What a nanobody needs at the BRCT domain of Phytoplasma australiense DNA ligase

The target is the BRCT domain of DNA ligase from Phytoplasma australiense, and the binder is a nanobody. The chemical problem is a mixed surface. Greasy side chains sit close to lysines and glutamates, so a binder has to bury oil in some places and answer charge in others, often with neighboring residues. Everything below comes from modeled structures, so read each effect on binding as a prediction, not a measurement.

Target sequence: KAPNFFTNKKVVLTGSLQNYTRSQIKKLLIQKGAIINDALSSQTHLLITGANPGSKLQKAKTLNIQIIEEKELEELIQEK
Starting nanobody: EVQLVESGGGLVQAGGSLRLSCVASGITISKRPMAWYRQPPGNERDWVATIVRKNKFYADSVKGRFTVSRDNAKNTLYLQMNSLEPEDTATYYCWDHSDGIWGQGTLVTVSS

Backbone model:
């Protein structure tokens, strides 16, 4: 079985997701091996953005942090 | 039946380039996440790159050197590997995220 996309990735969430509460998505990502942080840093691997992402989106762009939108998140959390 | 067939591996000197191809059948690669993994000799398979929709994601060890892409008309996933290092030596596998299907792998050997 392949290591899933999220294993050992340091992830920050921002904005509002349409299909998940923040608690729901945090639990799912932790189950997949992600490390959830509240603040962006140079060590952050992924920013997951929902609607109204605020200043974290711009900070992620400045730090060259990879950004996932909800549609991509939904495809990546599904696996057979 | 889903099949993924990798090609393009070989022996290359450090600093060189290779382009790997993965031809898919039984699926439409443009409609699902696709990925490259690699297995160095004597080690576990490591994630290399993922393409989902128009976005591309890379392991830290390959960022800036490798590019994942796909040609939807040929139903083919590519991995362009530049500035190759001996540590990139591995068997490279194409992976269909949605069905969990691996290709057979293509060996890349980078000599110093």

Numbering runs sequentially along each chain, so the nanobody positions are not Kabat or IMGT numbers.

On the target, the site combines Ala2, Pro3, Phe5, Leu46, Ile68 and Leu76 with Lys9, Lys71, Glu72, Glu75, Glu79 and Lys80. In the starting model, the binder's CDR2 covers much of it: Phe57 lies against Phe5, Leu46, Gln66 and Ile68, while Arg53 forms a salt bridge with Glu75. In CDR3, His97 hydrogen-bonds to the backbone of Leu76 and Gln78, and Asp99 pairs with Lys80. The starting design is the first running best.

1. The first mutant combines three binder swaps, Val52 to Thr, Tyr58 to Gly and His97 to Arg, and shows a large predicted loss. In the running best, Val52 touches Glu72 and Leu76, the backbone of Tyr58 hydrogen-bonds to Gln66, and His97 contacts Leu76. The model cannot place the mutant reliably, so its new contacts are unknown and the blame can't be divided among the swaps. The starting design remains the running best.

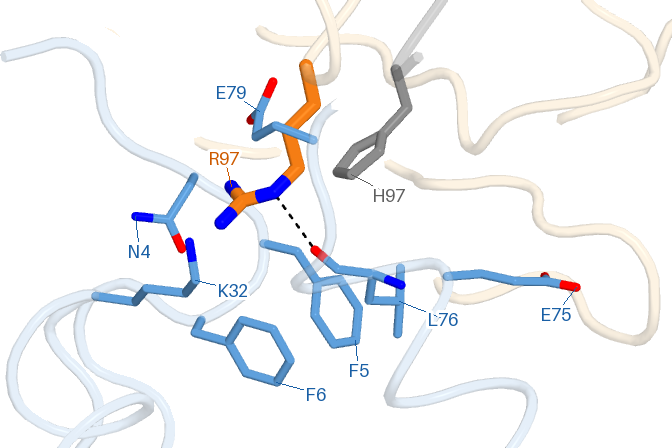
Close-up of the binder's His97 to Arg swap, old side chain gray and new one orange, with target residues including Phe5, Glu75, Leu76 and Glu79 in blue. These views use one predicted model apiece and draw its polar contacts as dashes; the text goes by what most predictions agree on, which may be fewer bonds.

2. This mutant has one swap, Ser98 to Gly in CDR3, and its predicted binding is essentially unchanged. Ser98 sits at the edge of the interface with only a faint contact to the target's Lys80, and Gly98 keeps about the same. With so little side chain involved, a flat result is unsurprising. The running best is kept.

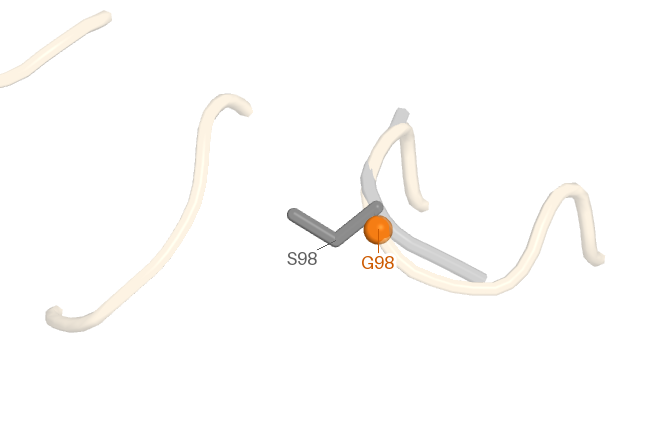
Close-up of the binder's Ser98 to Gly swap, with no target residue close enough to be drawn.

3. Here Ser98 to Thr is paired with Asp99 to Asn, and again there is no real predicted change. Asp99 starts with a salt bridge to the target's Lys80; Asn99, which carries no charge, keeps only a marginal contact. Tyr37 also loses its contact with Ala2. The salt bridge therefore seems to contribute little, though a small benefit from Thr98 could be hiding a cost. The running best is not replaced.

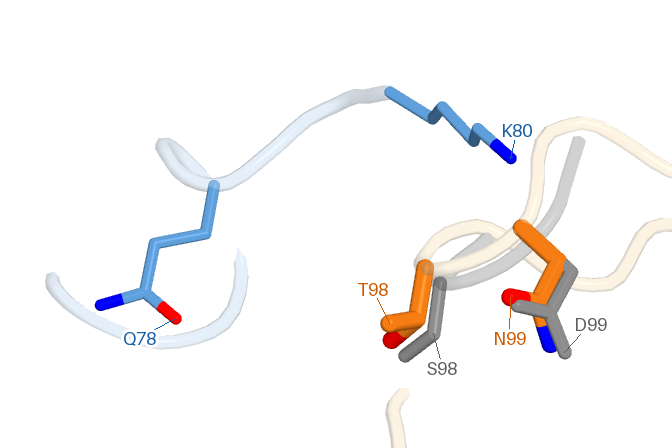
Close-up of the binder's Ser98 to Thr and Asp99 to Asn swaps, with the target's Gln78 and Lys80.

4. Phe57 to Gln, alone in CDR2, is predicted to impair binding severely. Phe57 covers Phe5, Leu46, Gln66 and Ile68 on the target. No reliable pose emerges for Gln57, but the likely reason is polarity: an amide is a poor substitute for an aromatic ring against a mostly greasy patch. The starting design still leads.

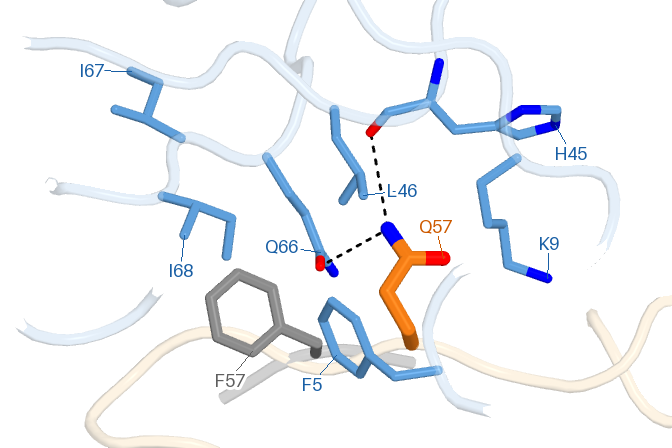
Close-up of the binder's Phe57 to Gln swap, with target residues including Phe5, Leu46, Gln66 and Ile68.

5. His97 to Phe, a single swap in CDR3, is predicted to improve binding, by a clear margin. His97 hydrogen-bonds to the backbone of Leu76 and Gln78 and touches Leu76. Phe97 gives up those side-chain bonds but reaches Phe5, Leu76 and Glu79, and its backbone bonds to that of Lys80. Nearby, Trp95 gains a hydrogen bond to Glu79, while Pro33 loses Leu76 and both Tyr37 and Trp102 lose Ala2. The gain probably reflects a greasier side chain facing Phe5 and Leu76. This mutant becomes the running best.

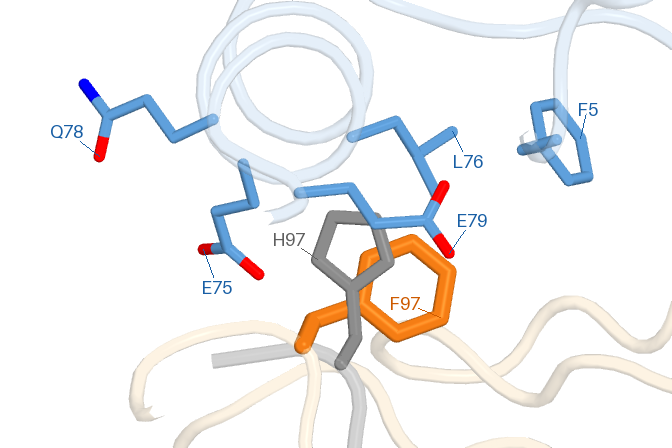
Close-up of the binder's His97 to Phe swap, with the target's Phe5, Glu75, Leu76, Gln78 and Glu79.

6. Next come Pro33 to Tyr, Asn55 to Trp and Phe97 to Ile together, with a large predicted loss. Before the swaps, Pro33 rests on Glu75, Asn55 hydrogen-bonds to Glu72, and Phe97 holds the contacts described above. The mutant has no dependable pose. Ile97 is still greasy, so lost hydrophobicity at 97 is not an obvious explanation, and the other two swaps may matter just as much. The Phe97 design stays in front.

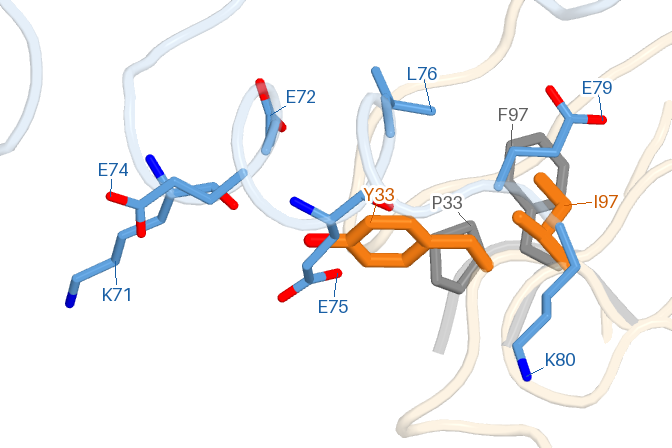
Close-up of the binder's Phe97 to Ile and Pro33 to Tyr swaps, the variant laid onto the earlier design's pose, with target residues including Lys71, Glu72, Glu75, Leu76 and Lys80.

7. Arg53 to Trp, Trp95 to Thr and Phe97 to Leu make up this mutant, which is predicted to impair binding badly. Arg53 forms the salt bridge with Glu75, and Trp95 hydrogen-bonds to Glu79 and lies against Lys80. Trp53 cannot replace that positive charge, which may be part of the cost, but the pose is again unreliable and three changes are tangled together. The running best is unchanged.

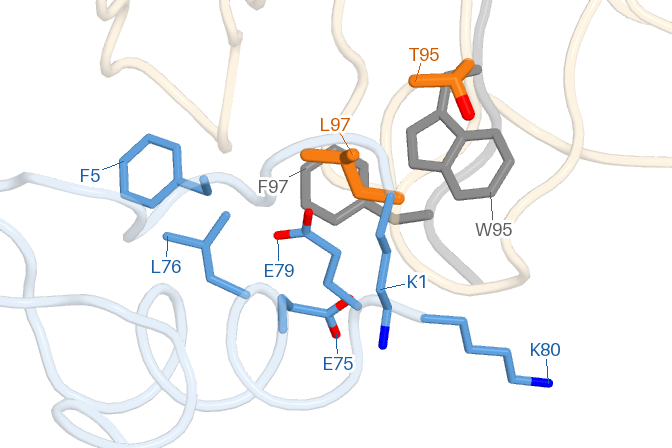
Close-up of the binder's Phe97 to Leu and Trp95 to Thr swaps, with the target's Lys1, Phe5, Glu75, Leu76, Glu79 and Lys80.

8. Arg53 to His with Phe97 to Trp brings another large predicted loss. This time the contacts look respectable: His53 still hydrogen-bonds to Glu75 and touches Glu72, and Trp97 covers Phe5, Leu76 and Glu79 with a bond to the backbone of Leu76. What disappears is the Lys71 contact of residue 53, the backbone pairing of residue 97 with Lys80, and Trp95's packing on Glu79. Those changes seem too modest to explain the size of the drop. The Phe97 design holds.

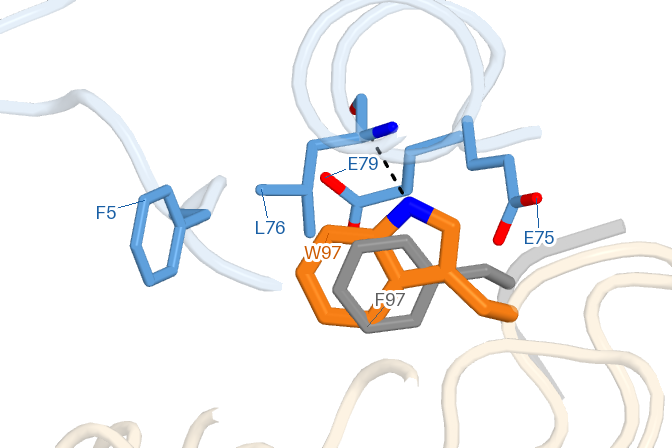
Close-up of the binder's Phe97 to Trp swap, with the target's Phe5, Glu75, Leu76 and Glu79.

9. With Thr50 to Ser and Phe57 to Ile, the mutant shows a plain predicted loss. Ser50 keeps its contact with Phe5. Ile57 still meets Phe5, Leu46 and Gln66 and adds Lys9 and His45, but it loses Ile68. The whole pose shifts too: Pro33 trades Glu75 for Leu76, and Trp95 loses its hydrogen bond to Glu79. Ile is smaller than Phe and may fill the patch less well, though the pair can't be separated. The running best carries on.

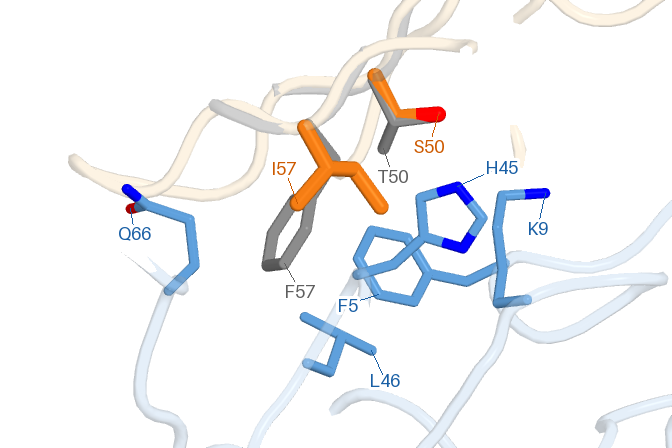
Close-up of the binder's Phe57 to Ile and Thr50 to Ser swaps, the old binder laid onto the new pose, with the target's Phe5, Lys9, His45, Leu46 and Gln66.

10. Phe97 to Lys is a lone swap, and its predicted loss is large. Phe97 lies among Phe5, Leu76 and Glu79; Lys97 has no trustworthy placement. A charged chain is probably a bad fit beside Phe5 and Leu76, even with Glu79 nearby. Phe97 stays in the running best.

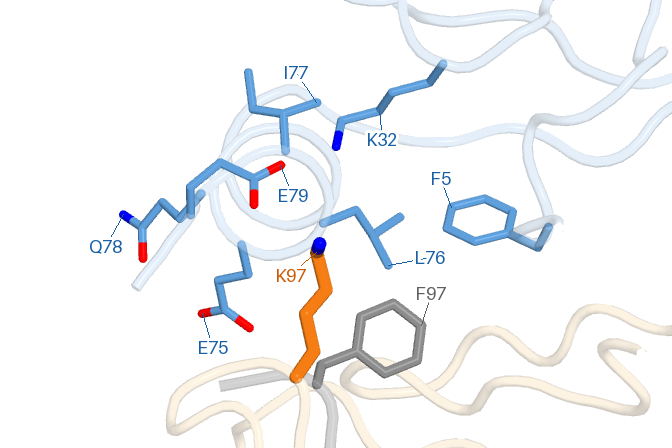
Close-up of the binder's Phe97 to Lys swap, with target residues including Phe5, Glu75, Leu76, Gln78 and Glu79.

11. Thr28 to Ile and Phe97 to His, taken together, are predicted to impair binding, plainly but not drastically. Residue 28 has no steady target contact before or after. His97 returns to bonding with the backbone of Leu76 and Gln78, while contact with Phe5 and Glu79 goes, along with Trp95's bond to Glu79. That mirrors the fifth mutant in reverse, which suggests residue 97 matters here, although Ile28 isn't tested alone. The running best survives.

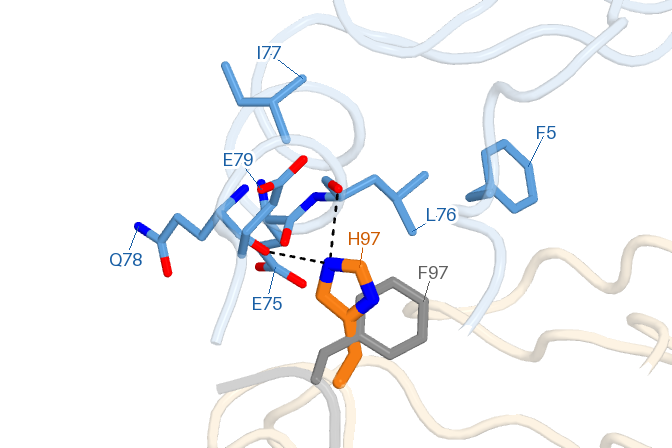
Close-up of the binder's Phe97 to His swap, with target residues including Phe5, Leu76, Gln78 and Glu79.

12. Phe57 to Asn plus Phe97 to Lys gives a large predicted loss. Both swaps put polar side chains where aromatic rings had covered greasy target residues, and neither new residue has a reliable pose. Lys97 alone already scored a large loss, so this mutant says little about Asn57 itself. Nothing is carried forward.

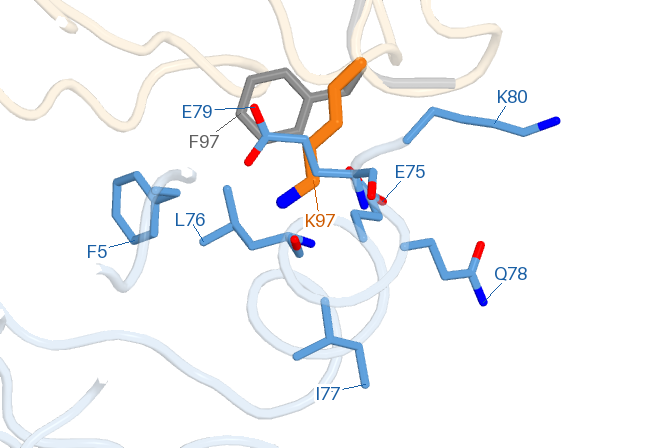
Close-up of the binder's Phe97 to Lys swap, the variant laid onto the earlier design's pose, with target residues including Phe5, Leu76, Glu79 and Lys80.

13. Phe57 to Leu with Tyr58 to Leu produces a large predicted gain. Leu57 keeps Phe5, Gln66 and Ile68 but drops Leu46. Tyr58 has no steady contact in the running best at this point, whereas the backbone of Leu58 hydrogen-bonds to Gln66. Pro33 also regains Leu76. Leu57 keeps the patch greasy, but these modest contact changes don't fully account for the gain, and the pair can't be split. This mutant is the new running best.

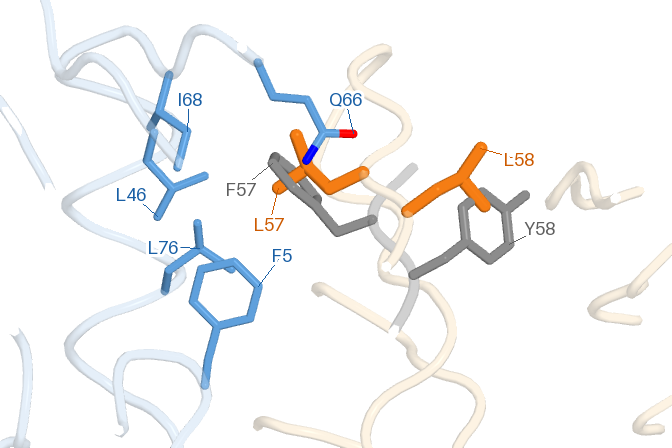
Close-up of the binder's Phe57 to Leu and Tyr58 to Leu swaps, with the target's Phe5, Leu46, Gln66, Ile68 and Leu76.

14. Arg53 to Gly, Asn55 to Ala and Asp99 to Tyr together cause a large predicted loss. Arg53 gives up its salt bridge with Glu75, and Gly53 only grazes Glu72 and Glu75. Asn55 loses hydrogen bonds to Glu72 and to the backbone of Ile67, which Ala55 cannot replace. Tyr99 finds no steady contact, and Trp95 loses its bond to Glu79. Missing charge and polarity in CDR2 probably contribute, but no single swap can be blamed. The Leu57/Leu58 design stays.

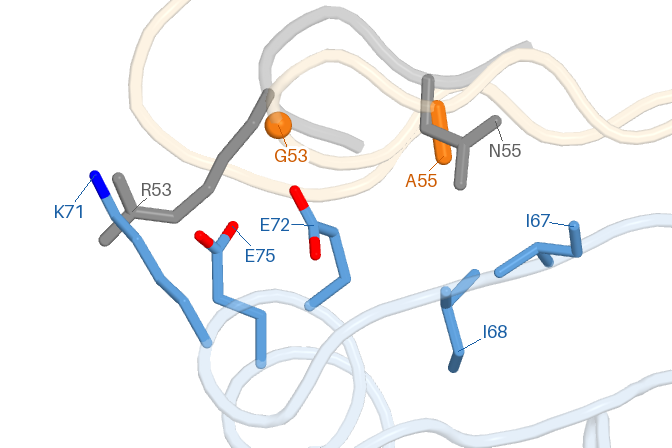
Close-up of the binder's Arg53 to Gly and Asn55 to Ala swaps, with the target's Ile67, Ile68, Lys71, Glu72 and Glu75.

15. Leu57 to Gly, Leu58 to Ile and Trp95 to Phe are combined here, and binding is predicted to be greatly impaired. Gly57 keeps only a trace of Gln66, Ile58 loses the backbone hydrogen bond, and Phe95 touches Ala2 and Pro3 but cannot hydrogen-bond to Glu79 through its side chain. The pose shifts, with Pro33 losing Glu75 and Trp47 losing Phe5. Removing the greasy side chain at 57 is a likely factor among several. The running best remains.

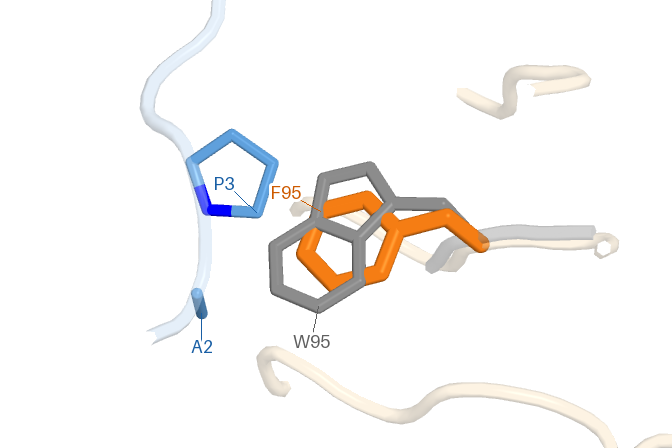
Close-up of the binder's Trp95 to Phe swap, the old binder laid onto the new pose, with the target's Ala2 and Pro3.

16. Thr28 to Asp, Lys54 to Ser and Ser98 to Gly are predicted to improve binding together, by a clear margin. Residues 28 and 54 have no steady target contact before or after, and residue 98 barely reaches Lys80 either way. The contacts simply don't explain this gain. Gly98 alone made no difference in the starting design, but that doesn't prove it is idle here. All three swaps enter the running best.

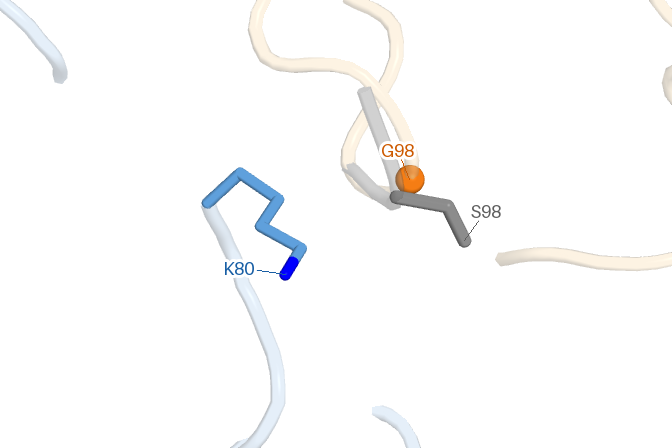
Close-up of the binder's Ser98 to Gly swap, with the target's Lys80.

17. Leu57 to Tyr with Leu58 to Arg leads to a large predicted loss. On paper Tyr57 does plenty: it touches Phe5, Gln66, Ile67 and Ile68 and bonds to the backbone of Ile67. Arg58 keeps the backbone bond to Gln66. However, Pro33 loses Leu76 and Asn55 loses its bond to the backbone of Ile67. Those losses may contribute, but the contacts don't clearly explain so large a drop. The running best is not displaced.

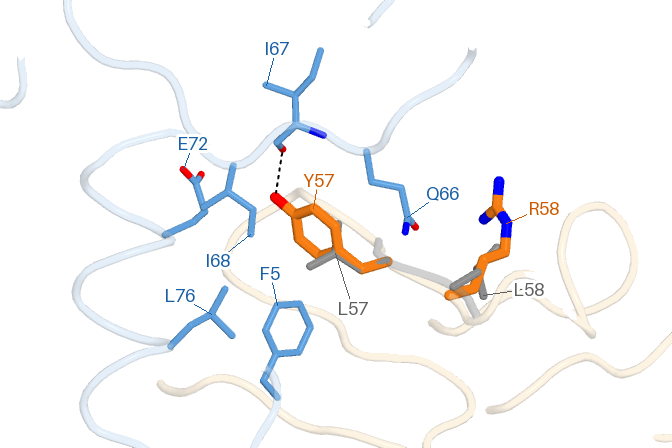
Close-up of the binder's Leu57 to Tyr and Leu58 to Arg swaps, with the target's Phe5, Gln66, Ile67, Ile68, Glu72 and Leu76.

The overall best is therefore the sixteenth mutant, with a large predicted gain over the start. It carries Asp28, Ser54, Leu57, Leu58, Phe97 and Gly98.

Best design: EVQLVESGGGLVQAGGSLRLSCVASGIDISKRPMAWYRQPPGNERDWVATIVRSNKLLADSVKGRFTVSRDNAKNTLYLQMNSLEPEDTATYYCWDFGDGIWGQGTLVTVSS

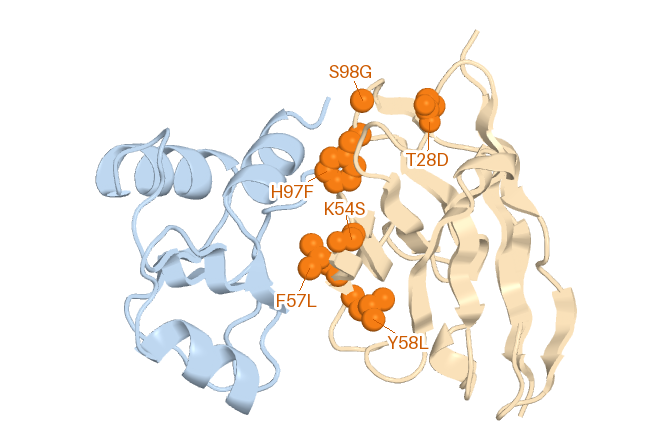
The whole final complex, target pale blue and binder pale orange, with the side chains that differ from the start as orange spheres.

So what does this target want? The predictions favor a greasy residue at binder position 57, against Phe5 and Ile68. Leu has the best support, though only alongside Leu58; Gln alone is costly, and the mutants with Ile, Asn, Gly or Tyr there all lose ground in combination. At 97, Phe is favored over His beside Phe5 and Leu76, and Lys is a poor choice. Being greasy or aromatic isn't clearly enough, since the mutants with Ile, Leu or Trp there also fail, each with other swaps.

Keep Arg53 facing Glu75 and Asn55 facing Glu72: every mutant that changes either one loses heavily, though never in isolation. Trp95, near Ala2, Pro3 and Glu79, deserves the same cautious respect. At 58, Leu is the favored choice, but its own share is unproven. Positions 98 and 99 look more forgiving, and the Asp99 salt bridge to Lys80 seems dispensable. Above all, avoid judging a swap by its contact list alone: some mutants with plenty of contacts are still predicted to bind much worse, and one clear gain comes from residues that hardly touch the target.